The target was the 6-Cys domain of P47, a female gametocyte surface protein of Plasmodium berghei. Its binding site was a patch of β-strands carrying aromatic, aliphatic and acidic side chains, bordered by loops. The binder was a 76-residue helical minibinder.

Target sequence: NIDGCDFTVPKGKGLYKNGFALSEINNDEEICTVHIGRGQNSNAAGLKCPYNLTPAHCFKHVLYEKKYKNGNNVFQTFLLDDVLRTVDIEYYYNAKLSAHIVGIPTIPEKSETVRCVCEHDGKKGIMELKISSSKN

Starting binder sequence: QRRRFSLNDILGASAATAAYMIEQMSESELEFGIQFFTAVLPALQADSDDPEDRALAKSVERNLRNFRAELARKRQ

Predicted starting complex, target first:
Amino acid sequence: NIDGCDFTVPKGKGLYKNGFALSEINNDEEICTVHIGRGQNSNAAGLKCPYNLTPAHCFKHVLYEKKYKNGNNVFQTFLLDDVLRTVDIEYYYNAKLSAHIVGIPTIPEKSETVRCVCEHDGKKGIMELKISSSKN
Amino acid sequence: QRRRFSLNDILGASAATAAYMIEQMSESELEFGIQFFTAVLPALQADSDDPEDRALAKSVERNLRNFRAELARKRQ
Repeated sequence: NIDGCDFTVPKGKGLYKNGFALSEINNDEEICTVHIGRGQNSNAAGLKCPYNLTPAHCFKHVLYEKKYKNGNNVFQTFLLDDVLRTVDIEYYYNAKLSAHIVGIPTIPEKSETVRCVCEHDGKKGIMELKISSSKN
Repeated sequence: QRRRFSLNDILGASAATAAYMIEQMSESELEFGIQFFTAVLPALQADSDDPEDRALAKSVERNLRNFRAELARKRQ
């Protein structure tokens, strides 16, 4: 089993073991954190979002925090290939199930954190994917 | 070092070509392939009447059996 965020059903009931139904969150948003890479269970992660997904082509595109010189740090859309500096990434998308899977066979030298956001009826489920480096 | 072929290449291959590709994979590549296809399979099996999805699910099941068999052979 791989970890992932399923934003359509209660935790432990869906396609992936993590996540939560967006209708169940109390705040306007909530974070679903998944770890992959060195010291983790696997190098693959999943996301199910049949709603409004940002970026629409997650995980090929992801939200990534970029630091500007003026000190403003914002999440912007990047190709995951560019964030991890490799083209050796496996992407799978099943449109019927609105299910996305990413596999990272070669873990990067630097840890990275990326996001995809699933939104429905004013509620946001934020999938935060933490990719632990092969090095310290 | 880039792998010789991607797992998506295996998904698109005939049964014979996929089996040949799997036989060429290292132990670490086989372990990753098992992780990836184990993740893909439930997405294909859930609530589908589409013959294409059913056919792909059967192909993934076959690929998983072949991955596991090859990994076991390499560990002897």

All structures and effects on binding were computational predictions rather than measurements. Each candidate was built on, and compared with, the best design so far, called the template.

In the starting model, binder helix 3 lay across the strands, with F32, F36, A39 and V40 facing the target. Binder R3, L7 and N8 gathered around target E90, while binder D50 and D53 formed salt bridges with target K96.

The F36E candidate had far lower predicted affinity than the template. Binder F36 had rested against target E90 and I101, and the changed binder could not be placed reliably. A glutamate here would probably lose nonpolar contact and be repelled by target E90.

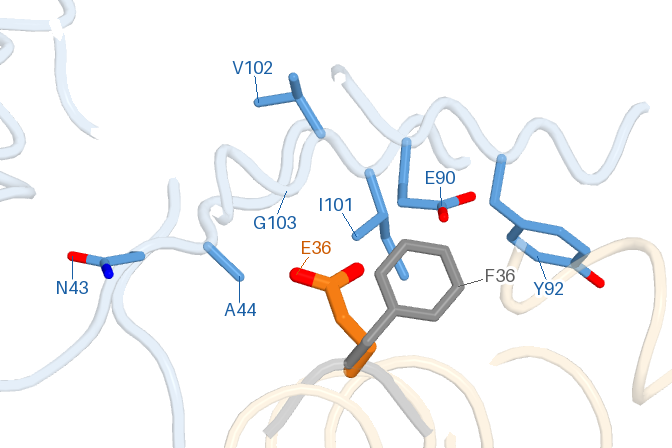
F36E laid onto the template's pose near target E90, Y92 and I101, with the old side chain gray, the new one orange and target residues blue. Throughout, dashed lines are the polar contacts of just the one model drawn; the text goes by what most predictions agree on, which may be fewer bonds.

With F32K and D50E, the binder was predicted to bind much more loosely than the template. Binder F32 had contacted target N43, E90, G103, I104 and P105, and loop residue D50 had paired with target K96. No dependable binding arrangement emerged. Loss of the aromatic ring was the more drastic change chemically, but the two effects could not be separated.

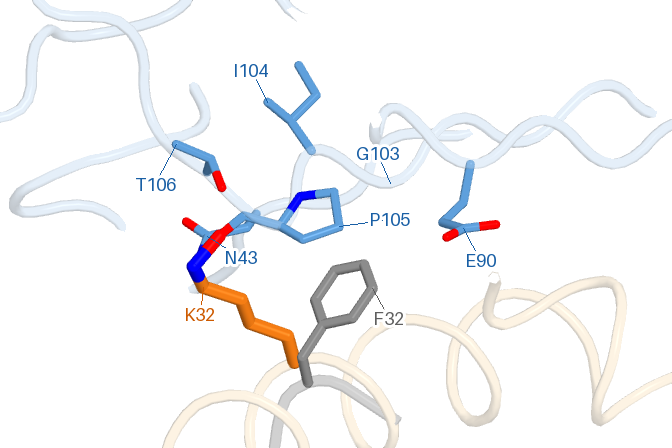
F32K near target N43, E90 and G103 to T106.

Given D50S, binding was expected to be essentially unaltered, and the template was kept. Serine gave up the salt bridge and only grazed target K96, while binder D47 came to rest on target L97. That new contact may have offset the loss.

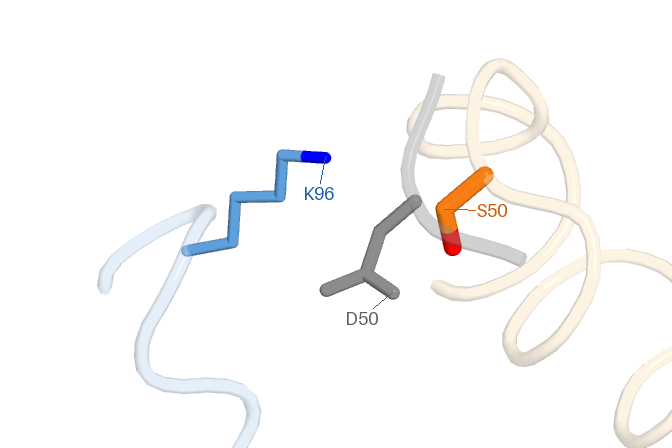
D50S beside target K96.

The A43V candidate had higher predicted affinity and became the template. On helix 3, alanine had scarcely reached target L15, Y92, N94, L97 and A99, whereas valine packed against N94 and A99. Its two extra methyl groups probably filled spare room over the strands, although binder A46 lost its packing on target L97.

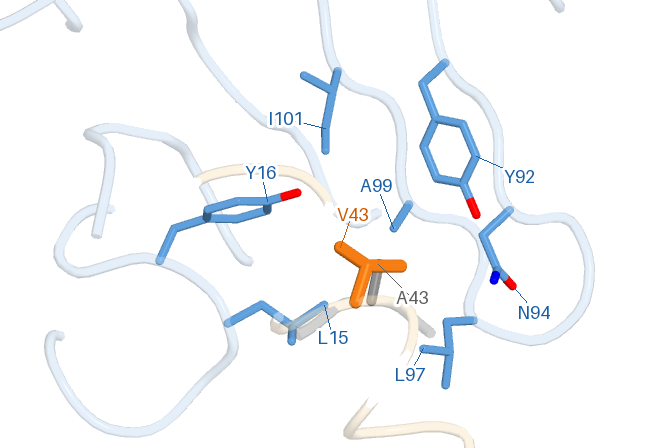
A43V among target L15, Y92, N94, L97 and A99.

Together, D47N and L56Q gave a binder predicted to be tighter than the template, and both were carried forward. In the loop, D47 had only brushed target K96 and L97, whereas N47 settled against L97. On helix 4, Q56 lightly touched target Y92, where leucine had made no steady contact. Binder R3 lost its salt bridge to target D88. A neutral amide may suit a leucine neighbor better than a carboxylate does, but neither change was tested alone.

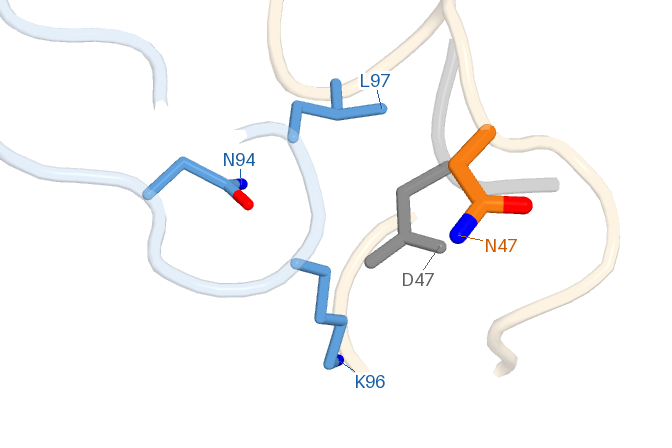
D47N near target N94, K96 and L97.

Given S6N and F32S, binding was expected to be greatly diminished. Binder loop position 6 stayed in marginal contact with target E90. Where F32 had spanned target E90, G103, I104 and P105, serine reached only P105. Binder R3 also lost contacts with target D88 and E90, although binder R4 gained a salt bridge to D88. Removal of the ring was the likelier cause.

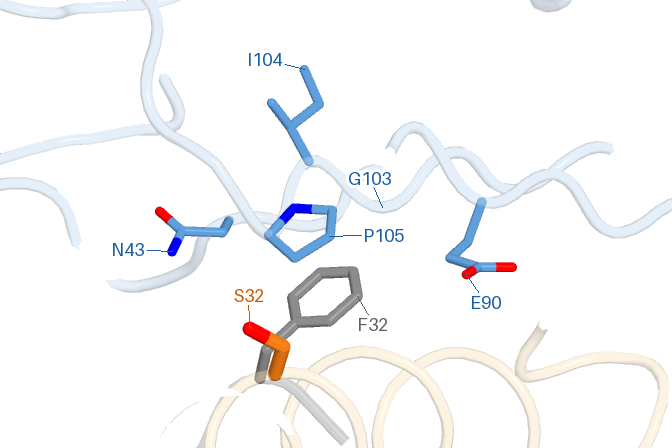
F32S near target E90, G103, I104 and P105.

For F32H, predicted affinity was lower than the template's. Histidine kept contact with target G103, I104 and P105 but not E90, and binder F36 picked up target V102. The smaller, more polar ring appeared to replace phenylalanine only in part.

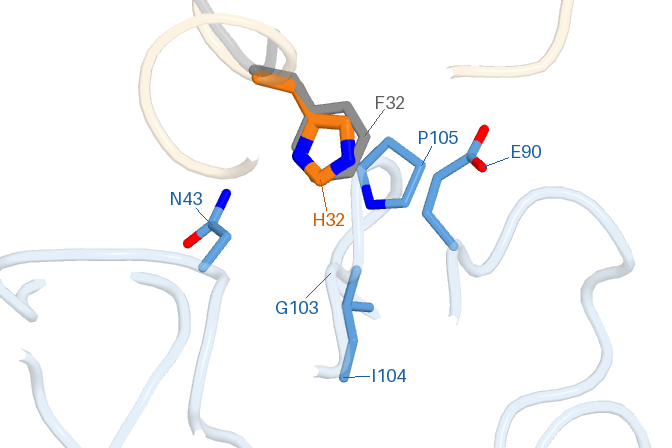
F32H near target E90, G103, I104 and P105.

Combining L11M and A46V produced a tighter predicted binder, which became the template. On helix 1, methionine lay against target Y92 as leucine had. On helix 3, valine packed against target L97, which alanine had hardly reached. Binder R3 traded a backbone hydrogen bond for a salt bridge at target D88, while binder N8 and A39 lost contacts with target E90 and I101, respectively. A better nonpolar fit at either changed position could explain the gain.

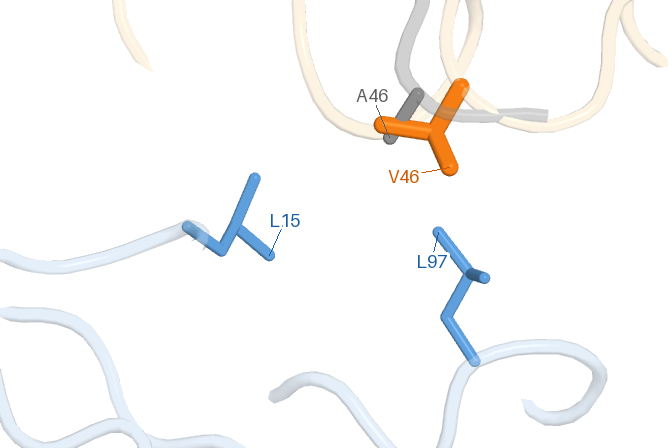
A46V beside target L15 and L97.

Given M11L and Q56L, which both restored starting residues, much weaker binding was expected. Unlike methionine, L11 did not stay against target Y92, and binder V43 also lost contact with that ring. L56 only grazed it, where Q56 had made no steady contact in this template. Poorer coverage of target Y92 may have outweighed the contacts gained at target E90 and I101, though neither change could be singled out.

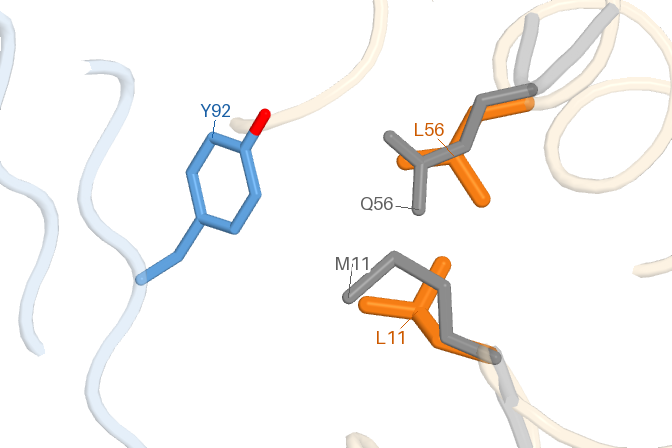
M11L and Q56L around target Y92.

The candidate carrying F36W and A39I had lower predicted affinity. Tryptophan kept the contacts of F36 and added target Y91 and V102, while isoleucine extended from target I2 to A44 and I101. These added contacts did not explain the decline, although two enlarged side chains a helical turn apart may have crowded the interface.

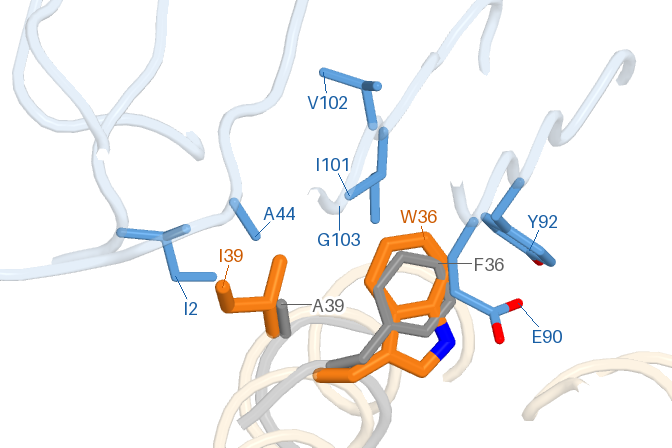
F36W and A39I near target I2, A44, E90, Y92 and I101.

With M11F and F32V, the binder was predicted to be far looser than the template. F11 still lay on target Y92, but V32, like serine earlier, retained only target P105. Among other shifts, binder F36, V43 and D50 lost packing against target G103, Y92 and K96, respectively. Hydrophobicity without a broad ring seemed insufficient at position 32, although M11F may have contributed.

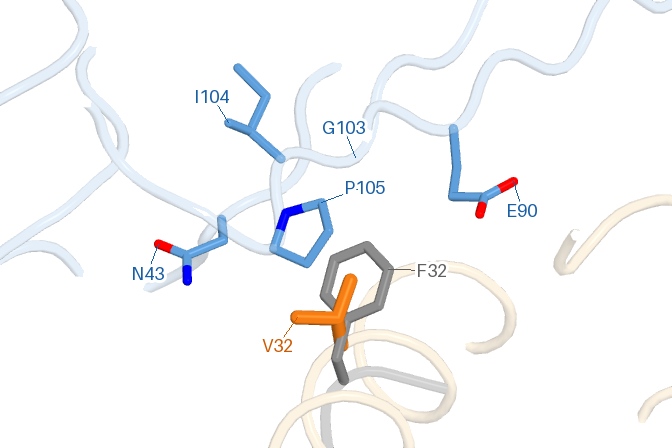
F32V near target E90, G103, I104 and P105.

Given D50Q, binding was expected to be diminished. Neutral glutamine lost the salt bridge and barely reached target K96, and new packing at target A99 and I101 apparently did not compensate. Since serine had been tolerated in an earlier template, the cost of removing this charge probably depended on the replacement or its surroundings.

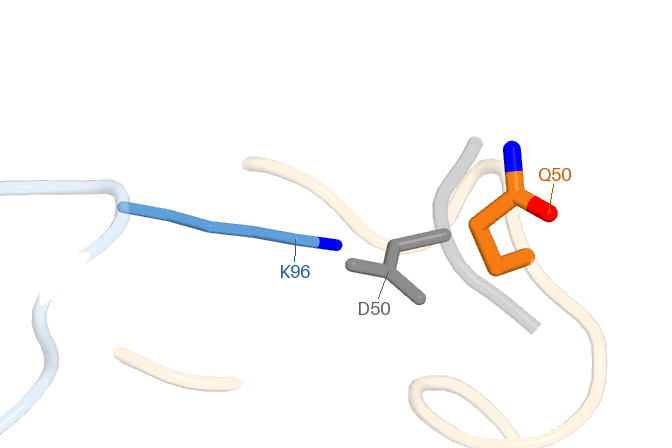
D50Q beside target K96.

The V46S candidate had predicted affinity similar to the template's and was not adopted. Serine made only glancing contact with target L97, where valine had packed. This suggested that the contact mattered little, and that L11M may have supplied more of the earlier joint gain.

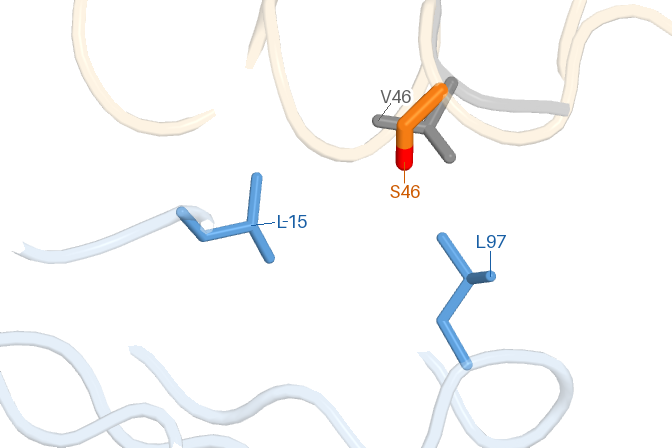
V46S beside target L15 and L97.

With F36Y, the binder was predicted to be much looser than the template. Tyrosine stayed against target E90, I101 and G103 but lost the contact that phenylalanine had made with target Y92. Binder A39 and V40 gained packing on target I101, and binder R3 a hydrogen bond to the backbone of target D88. The added hydroxyl may have been costly to bury, or may have displaced the ring in a closely fitted space.

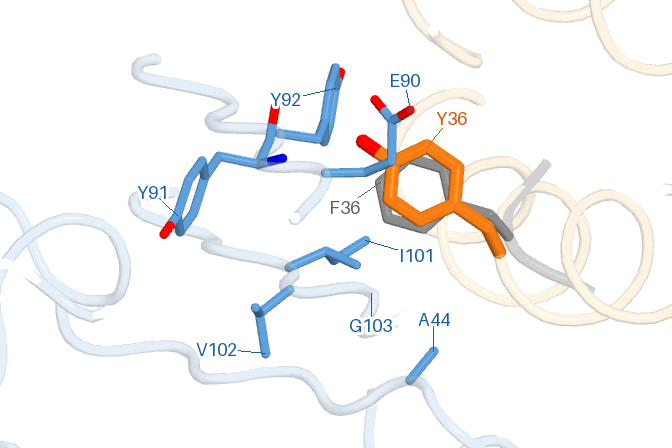
F36Y near target E90, Y92, I101 and G103.

Given E52F, binding was expected to be largely unaltered, and the template was retained. On helix 4, E52 had just reached target K96, and phenylalanine found no steady partner. An aromatic ring seemed to offer nothing at this peripheral position.

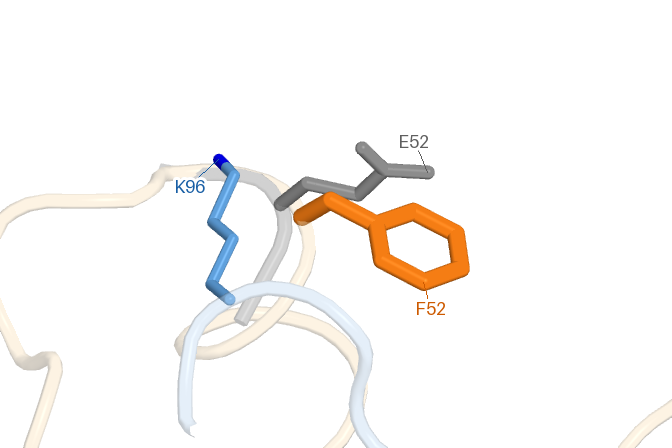
E52F near target K96.

The candidate carrying V46A and D49K had similar predicted affinity, and neither change was kept. Alanine drew back from target L97, while binder loop position 49 had no lasting target contact with either charge. Binder V40 and V43 gained packing on target I101 and A99, respectively. Position 46 again appeared tolerant of a smaller side chain.

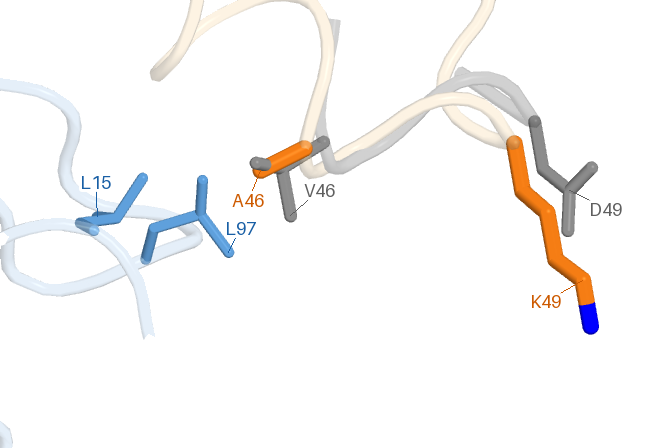
V46A and D49K, shown with target L15 and L97.

With P42H, the binder was predicted to be tighter than the template, and the change was adopted. On helix 3, proline had scarcely touched target N1, whereas histidine hydrogen-bonded to it and lay against both N1 and target L15. Binder F36 and V43 also gained contacts with target Y91 and A99, respectively. The longer reach probably helped, and removing a proline may have let the helix form more regularly.

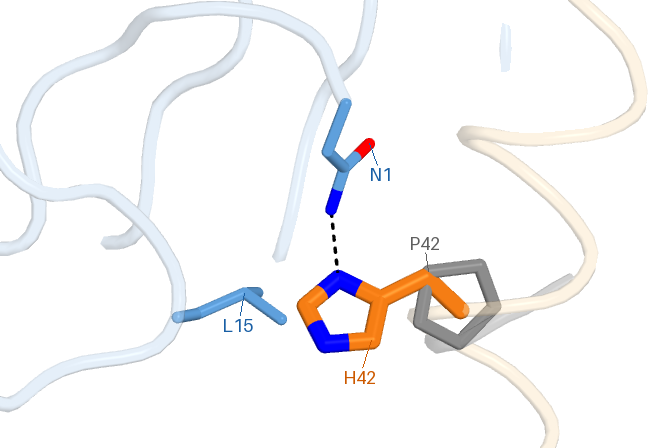
P42H beside target N1 and L15.

This last candidate was the best overall. It carried L11M, P42H, A43V, A46V, D47N and L56Q, had a confidently modelled interface, and was predicted to bind far better than the starting design.

Final binder sequence: QRRRFSLNDIMGASAATAAYMIEQMSESELEFGIQFFTAVLHVLQVNSDDPEDRAQAKSVERNLRNFRAELARKRQ

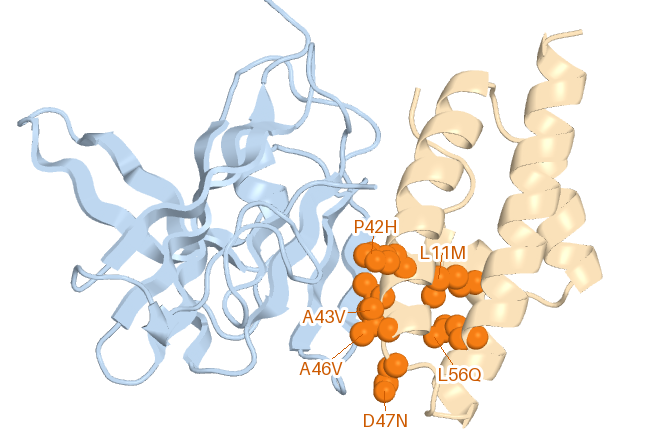
The final complex, with the target pale blue, the binder pale orange and side chains that differ from the start as orange spheres.

Overall, the predictions favored a helix with a nonpolar face on the target strands, anchored by two phenylalanines: binder F32 over target G103 to P105, and binder F36 among target E90, Y92 and I101. Further along that helix, they favored valine over alanine at position 43 and a hydrogen-bonding histidine over proline at 42. Binder M11 and the neutral amides N47 and Q56 were also favored, though only as parts of paired changes. At the edges, the preferred designs kept complementary charges, with binder R3 facing target D88 and E90, and binder D50 and D53 facing target K96. Binder positions 46, 49 and 52 tolerated the replacements tried. The predictions argued against glutamine at position 50, against enlarging 36 and 39 together, and most strongly against removing the ring at 32 or adding a charge or hydroxyl at 36.